# A nanobody against a ThiS family protein

The target was a ThiS family protein from unclassified Methanoregulaceae.

Target sequence: MKITVRMFGRFKQQFWDRKEVSVSEGATVMVALEEVISAFQEGRTTLFDDKGQVRNHIILMVNQKRISHAECGSVVLHDGDELAVLPPVAGG

Starting nanobody, numbered sequentially rather than by an antibody scheme: QVQLQESGGGLVQAGGSLRLTCALSERISSFKAVGWFRQPPGKEREFVASLLVFSGYTHYTDSVKGRFTISRDNAENTLYLQMNSLKTEDTAVYYCAAARKAVSIRAEDYDYWGQGTQVTVSS

Backbone model:
Amino acid sequence: MKITVRMFGRFKQQFWDRKEVSVSEGATVMVALEEVISAFQEGRTTLFDDKGQVRNHIILMVNQKRISHAECGSVVLHDGDELAVLPPVAGG
Amino acid sequence: QVQLQESGGGLVQAGGSLRLTCALSERISSFKAVGWFRQPPGKEREFVASLLVFSGYTHYTDSVKGRFTISRDNAENTLYLQMNSLKTEDTAVYYCAAARKAVSIRAEDYDYWGQGTQVTVSS
Repeated sequence: MKITVRMFGRFKQQFWDRKEVSVSEGATVMVALEEVISAFQEGRTTLFDDKGQVRNHIILMVNQKRISHAECGSVVLHDGDELAVLPPVAGG
Repeated sequence: QVQLQESGGGLVQAGGSLRLTCALSERISSFKAVGWFRQPPGKEREFVASLLVFSGYTHYTDSVKGRFTISRDNAENTLYLQMNSLKTEDTAVYYCAAARKAVSIRAEDYDYWGQGTQVTVSS
């Protein structure tokens, strides 16, 4: 199936603005992020800490709805979904 | 040419522990995901745990969360499954598997499989 991954703020310069990503049926948000990194390994340390978790300050949204980092391994994506990856908002 | 070989299965009393080992003939870094599946008696093969190779993130089926831990040793090309607090429901043939083409937790997306190792949990 295909999803759209969108990068925001400074992540656009490191990665790209948006890209269609092929993922397996039943892919979680974490599966989708792994596919992104498998195709663009230079971005690994931007998205993940040394323990393999999404870095605490990154904001993740599925179809414009924010998800928690605890949910990344359980939130299932569907064909045509949008996964947005945002840096933290300045000034909180 | 990719070969996976499980070991460490056996008979164990409920509440006990086992550590399964999977030796891979290639470096784990050549795959996108590695994982463990199991086939209970008379049932279809089911997902147990996976490790996403680039991030290191781990997925677990709900019935094993908190009891099982997947890990790897990249220098030894070895995948592990530490199984604690075993229950009779954990009785199954356990398979090591690797996916090269896609990141997934679904068995149909895994390209390479071991022969399986029997785990039997007695009450």

All structures and binding effects described here were computed, not measured.

## CDR1 and CDR2

The first variant, K32F, replaced a CDR1 lysine that formed a salt bridge with target E35. Predicted affinity fell far below that of the parent sequence, the best design so far. No reliable binding mode emerged, plausibly because phenylalanine cannot pair with a carboxylate.

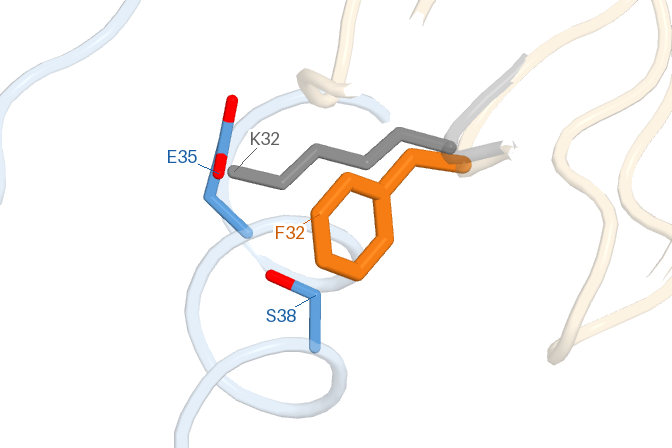
K32F overlaid on the parent pose near target E35 and S38, with the old side chain gray, the new one orange and target residues blue. Each close-up shows one of several predicted models, with close polar atoms joined by dashes; the text goes by what most predictions agree on, which may be fewer bonds.

Y57Q removed a CDR2 ring that rested against target M30, Q53 and G73. This variant was predicted to bind much more weakly than the parent sequence. Its placement was uncertain, suggesting that a flexible amide could not stand in for a broad aromatic surface.

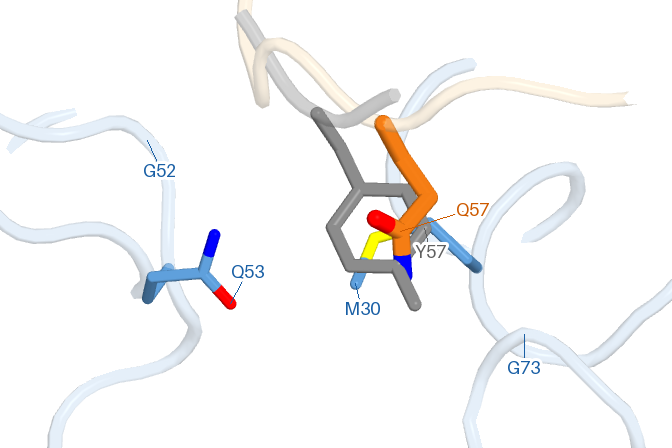
Y57Q beside target M30, G52, Q53 and G73.

In L52E+G56L+A102K+D109K, the original leucine lay against target M30 and E34, while the other three residues grazed target G52, E35 and S24, respectively. Together, the substitutions severely compromised predicted affinity. The model found no convincing complex. Placing a carboxylate beside target E34 may have contributed, but no substitution was tested alone.

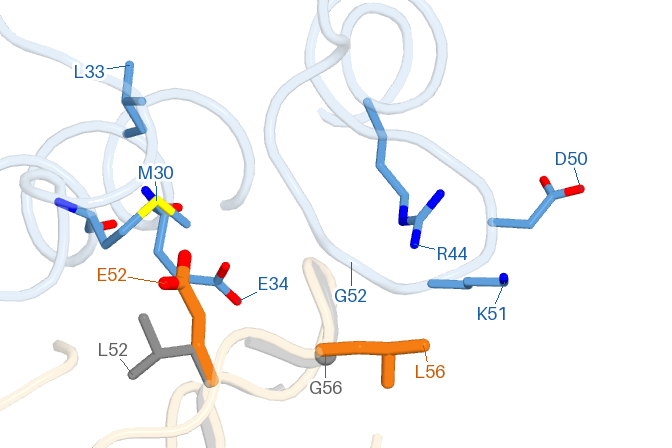
G56L and L52E overlaid on the parent pose near target M30, E34 and G52.

K32N put a short, neutral amide in place of the lysine paired with target E35. Against the parent sequence, it ranked far lower for predicted binding and lacked a dependable pose. Polarity alone seemed insufficient without lysine's charge and reach.

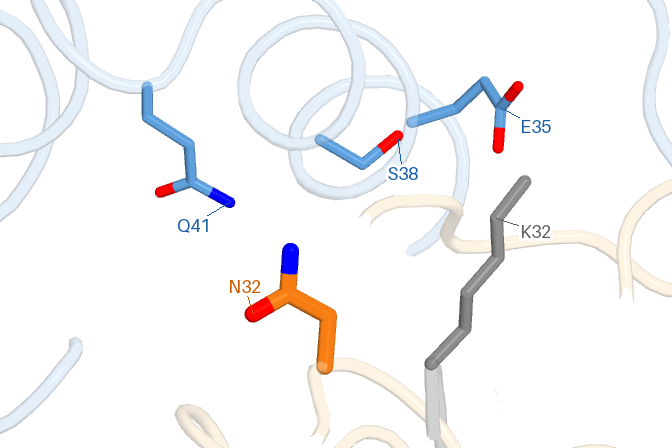
K32N near target E35, S38 and Q41.

L52V shortened the leucine touching target M30 and E34. Computed affinity stood far below that of the parent sequence. The binding geometry was unresolved; valine, though hydrophobic, was probably too short to fill the same space.

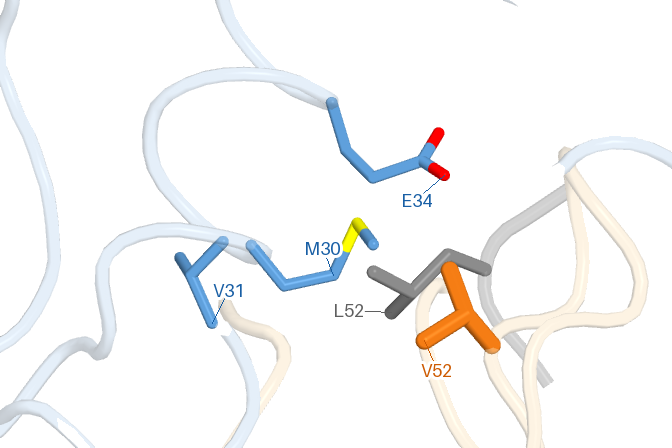
L52V beside target M30, V31 and E34.

F54W enlarged a ring lying against E34, I37, S38 and Q41 on the target's helix, at a position whose backbone hydrogen-bonded to target E34 and R44. The variant was expected to bind far less strongly than the parent sequence. It could not be placed with confidence, perhaps because the indole was too bulky to let the backbone approach.

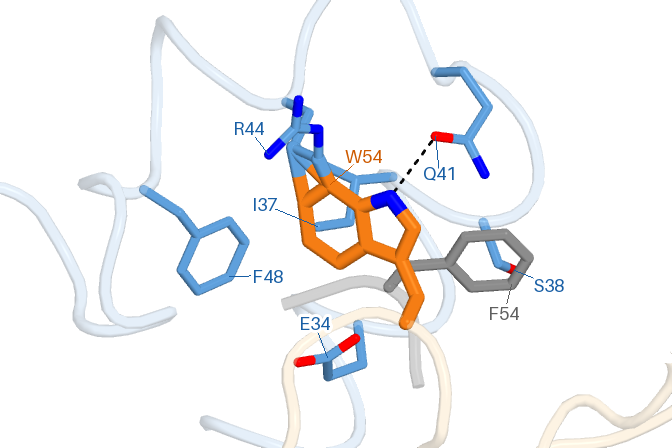
F54W among target E34, I37, S38, Q41 and R44.

## CDR3 and CDR2 along the target's helix

I105L altered a CDR3 residue with no persistent target contact. The substitution improved predicted affinity and was carried into the parent sequence. L105 now touched target V31, so moving the branch point one carbon outward apparently brought two nonpolar surfaces together.

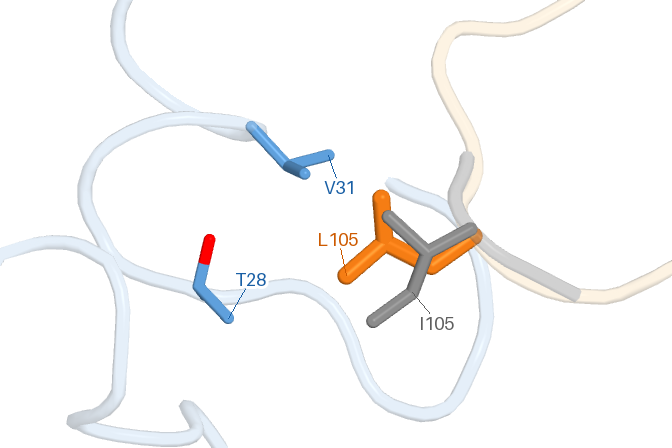
I105L near target T28 and V31.

F54I exchanged the ring on the target's helix for an aliphatic side chain. It ranked above the parent sequence for predicted binding and was also kept. I54 preserved the backbone hydrogen bonds and the packing against target I37, S38 and Q41, while trading packing on E34 for R44. A compact hydrophobe seemed to fit here better than either aromatic ring.

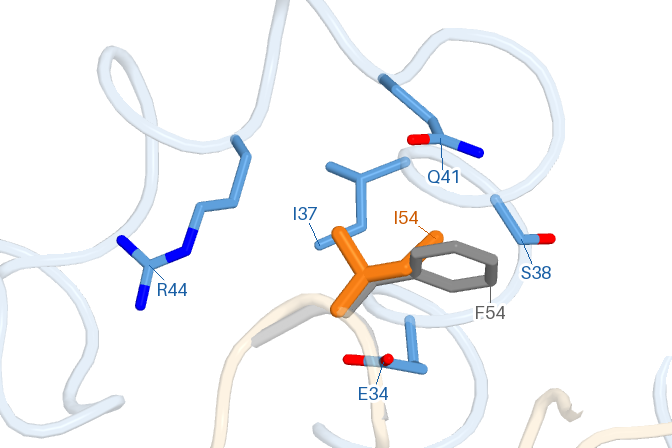
F54I among target E34, I37, S38, Q41 and R44.

L52G deleted the side chain contacting target M30 and E34. Predicted affinity dropped far below that of the parent sequence. Glycine only brushed target E34, and binder residues 53, 54 and 55 all lost their backbone hydrogen bonds to it, despite some new packing elsewhere. Leucine therefore probably helped position the whole loop.

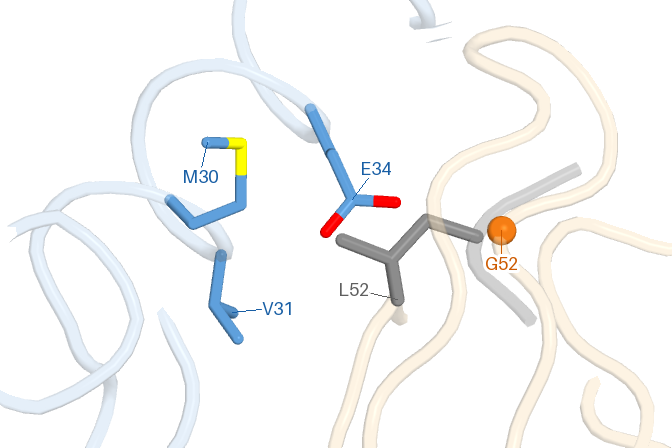
L52G beside target M30, V31 and E34.

S55Y replaced a serine that touched target F48 and hydrogen-bonded to target E34 through its hydroxyl and to E34 and R44 through its backbone. Modelled binding was much weaker than for the parent sequence, with no credible pose. Tyrosine's hydroxyl sits much farther from the backbone, and its ring likely crowded the site.

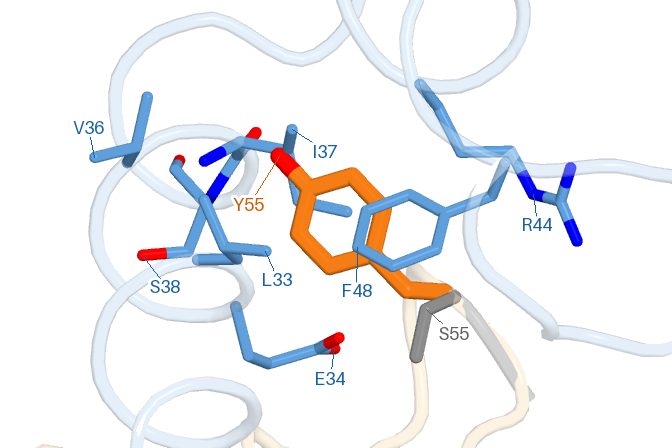
S55Y overlaid on the parent pose near target E34, I37, R44 and F48.

S55G instead stripped away the same serine's side chain, and with it the hydroxyl bonded to target E34. This greatly compromised predicted affinity and left the complex ill-defined. Smallness alone was apparently not enough: the position seemed to need a hydroxyl close to the backbone.

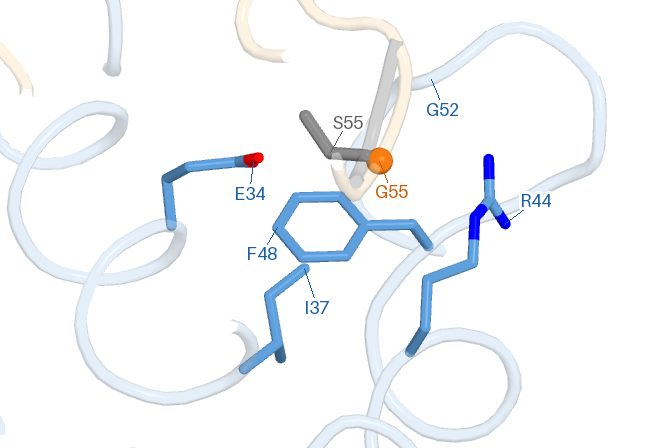
S55G overlaid on the parent pose near target E34, R44 and F48.

L52R introduced a long, positive side chain where leucine met target M30 and E34. It ranked far below the parent sequence for computed binding, and no trustworthy arrangement was found. Despite the nearby glutamate, the results at this position pointed to a need for nonpolar bulk of about leucine's size.

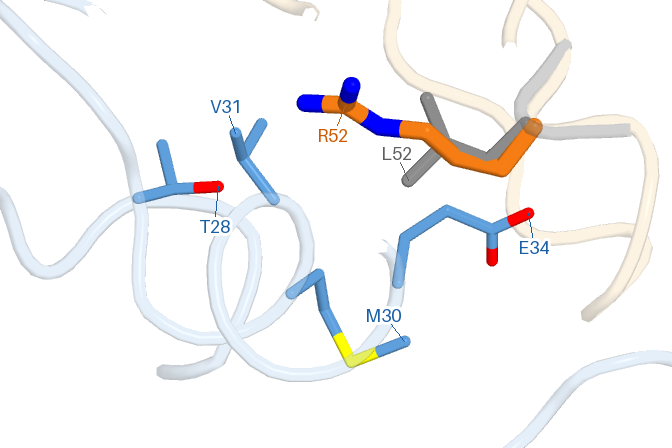
L52R overlaid on the parent pose near target T28, M30, V31 and E34.

## Across the three loops

F31I+K32H+V34M+R106G changed two binder residues without stable target contacts, F31 and V34, along with the lysine paired to target E35 and an arginine resting on target E25. Predicted affinity stood well below that of the parent sequence, a large loss. H32 merely skimmed target E34 and S38, and the other three made no lasting contact. Losing the salt bridge was a likely cause, consistent with K32F and K32N, although it was not isolated here.

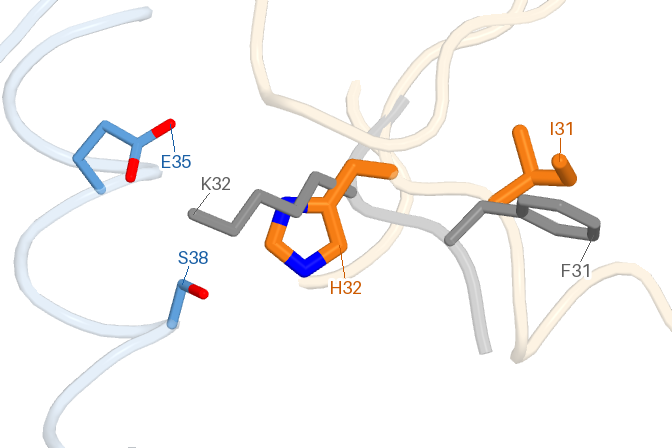
K32H and F31I, with target E35 and S38.

V103K replaced a CDR3 valine that nestled against target V31, E34 and E35, with backbone hydrogen bonds to S24 and E35. The variant was predicted to bind far less strongly than the parent sequence. K103 touched only target S24, and binder I54 and H59 also lost contacts. Nearby acidic residues apparently could not make up for the valine's close fit.

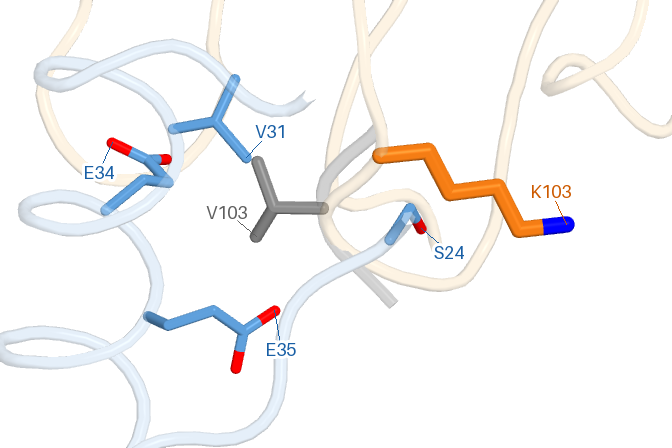
V103K near target S24, V31, E34 and E35.

Y57W+V103L+S104A+L105P altered that valine, the tyrosine on target M30, G52, Q53 and G73, a serine grazing target S24 and V31, and the leucine on target V31. The combination sharply reduced predicted affinity. W57 retained only target M30 and G73, L103 kept its packing but lost its backbone hydrogen bonds, and A104 and P105 made no sustained contact. Proline may have distorted CDR3, but the individual effects could not be separated.

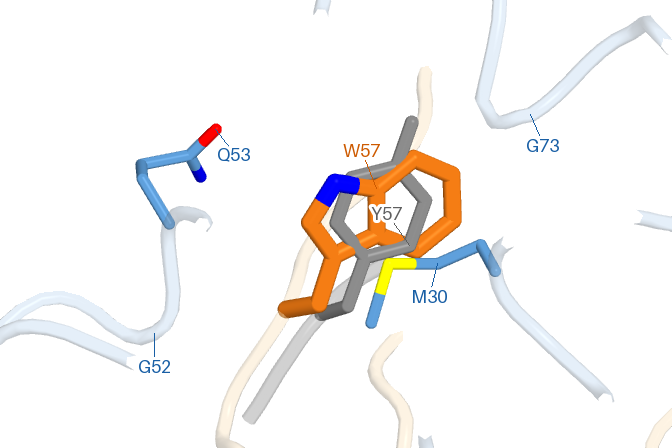
Y57W beside target M30, G52, Q53 and G73.

A33S+V34M+I54L+D109N changed two CDR1 residues lacking steady contacts, the isoleucine on the target's helix, and an aspartate just reaching target S24. This variant ranked higher for predicted binding and became the parent sequence, with all four substitutions retained.

Binder S33 and M34 still made no steady contact, while L54 kept its backbone bonds and its packing on target I37, S38 and Q41. N109 hydrogen-bonded to the backbone of target E25, and removing a negative charge near that glutamate may have helped. Binder H59 switched its hydrogen bond from target T28 to the backbone of G73, and binder V103 lost its contacts with target S24 and V31. No single substitution could be credited.

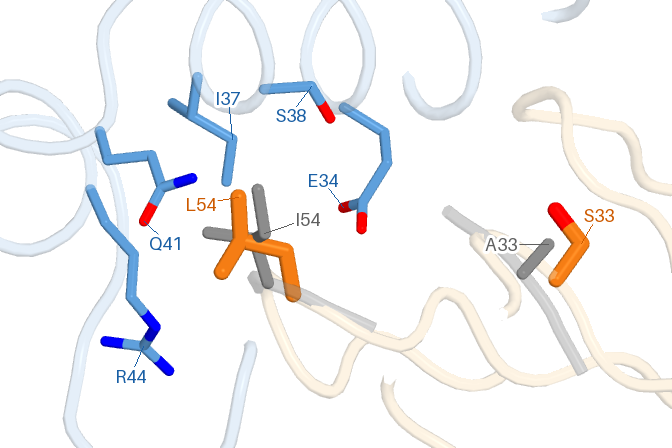
I54L and A33S, with target E34, I37, S38, Q41 and R44.

L52M+L54D+S55G+A102G replaced the three CDR2 residues surrounding target E34, plus an alanine that by now packed against target V31, E34 and E35 and bonded to E35 through its backbone. Computed affinity was far below that of the parent sequence, and no well-defined complex formed in the model. S55G had already been damaging alone, and aspartate was probably ill-suited to the surface around target I37.

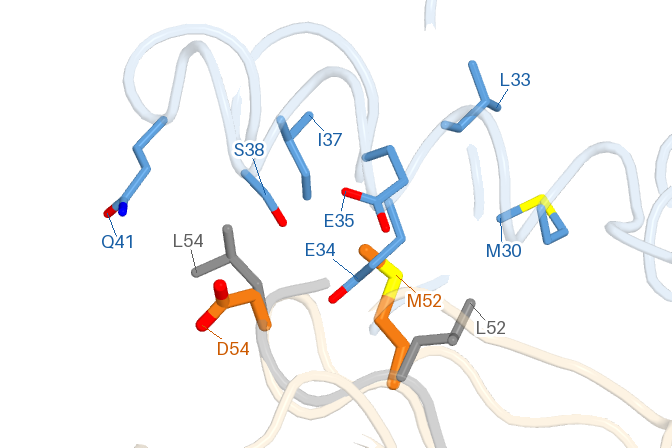
L54D and L52M overlaid on the parent pose near target M30, E34, I37, S38 and Q41.

## The target's flanking loops

H59F replaced a histidine that lay against target G73 and S74 and hydrogen-bonded to the G73 backbone. The variant was predicted to bind less strongly than the parent sequence. F59 preserved the packing but lost the hydrogen bond, suggesting that the ring's polar nitrogen mattered.

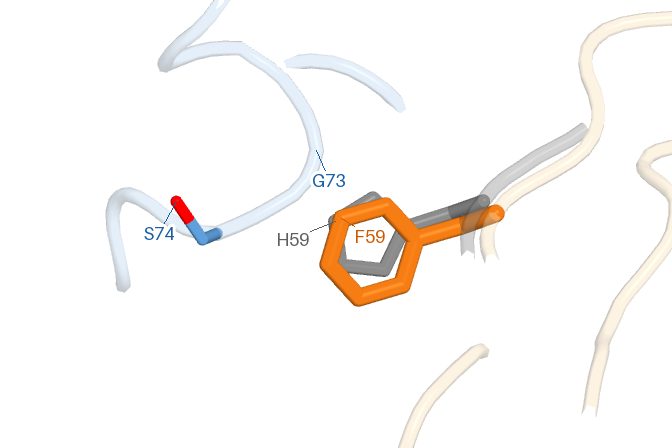
H59F beside target G73 and S74.

R106Y exchanged an arginine that now rested on target G26. Predicted affinity was essentially conserved, and the parent sequence stayed unchanged. Y106 made the same contact, which apparently did not require a positive charge.

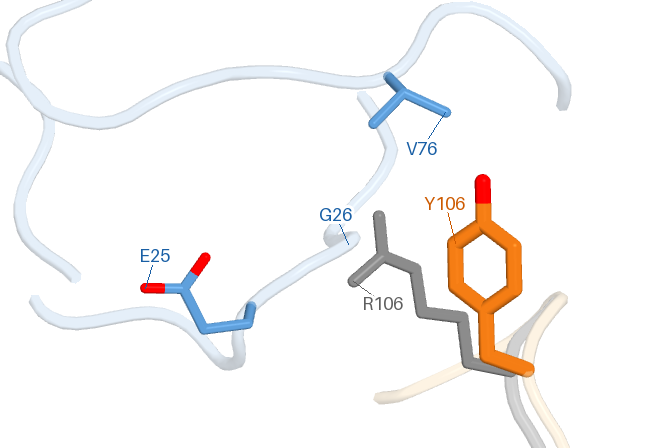
R106Y near target E25, G26 and V76.

## What this target asks of a binder

The best design carried A33S+V34M+F54L+I105L+D109N and was predicted to bind far better than the starting nanobody, with a confidently modelled interface.

Final sequence: QVQLQESGGGLVQAGGSLRLTCALSERISSFKSMGWFRQPPGKEREFVASLLVLSGYTHYTDSVKGRFTISRDNAENTLYLQMNSLKTEDTAVYYCAAARKAVSLRAENYDYWGQGTQVTVSS

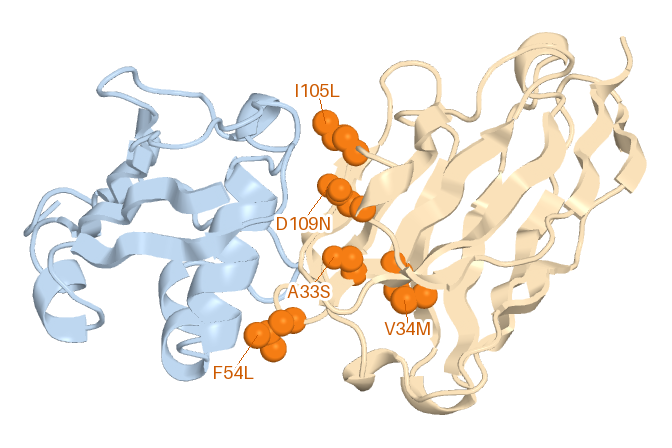
The final complex, with the target pale blue, the binder pale orange and side chains that differ from the start as orange spheres.

The predictions favored an interface centered on target E34, held by the backbone of binder residues 53 to 55 and the S55 hydroxyl. Around it, they favored binder leucine at 52 against target M30 and V31, a compact aliphatic residue at 54 against target I37, lysine at 32 for target E35, and tyrosine at 57 over target M30 and G73.

Toward the edges, they favored a hydrogen-bonding histidine at binder position 59 and leucine at 105, which finally rested on target T28. A102 on the target's helix and N109 by target E25 belonged to the best design but were never tested individually, while position 106 accepted either arginine or tyrosine.

The changes to avoid, on these predictions, were removing the charge at binder position 32, shrinking or charging 52, placing tryptophan at 54, giving up the serine at 55 or the ring at 57, and putting lysine at 103. Although the target's surface offered several glutamates, extra positive charge was no substitute for a close fit.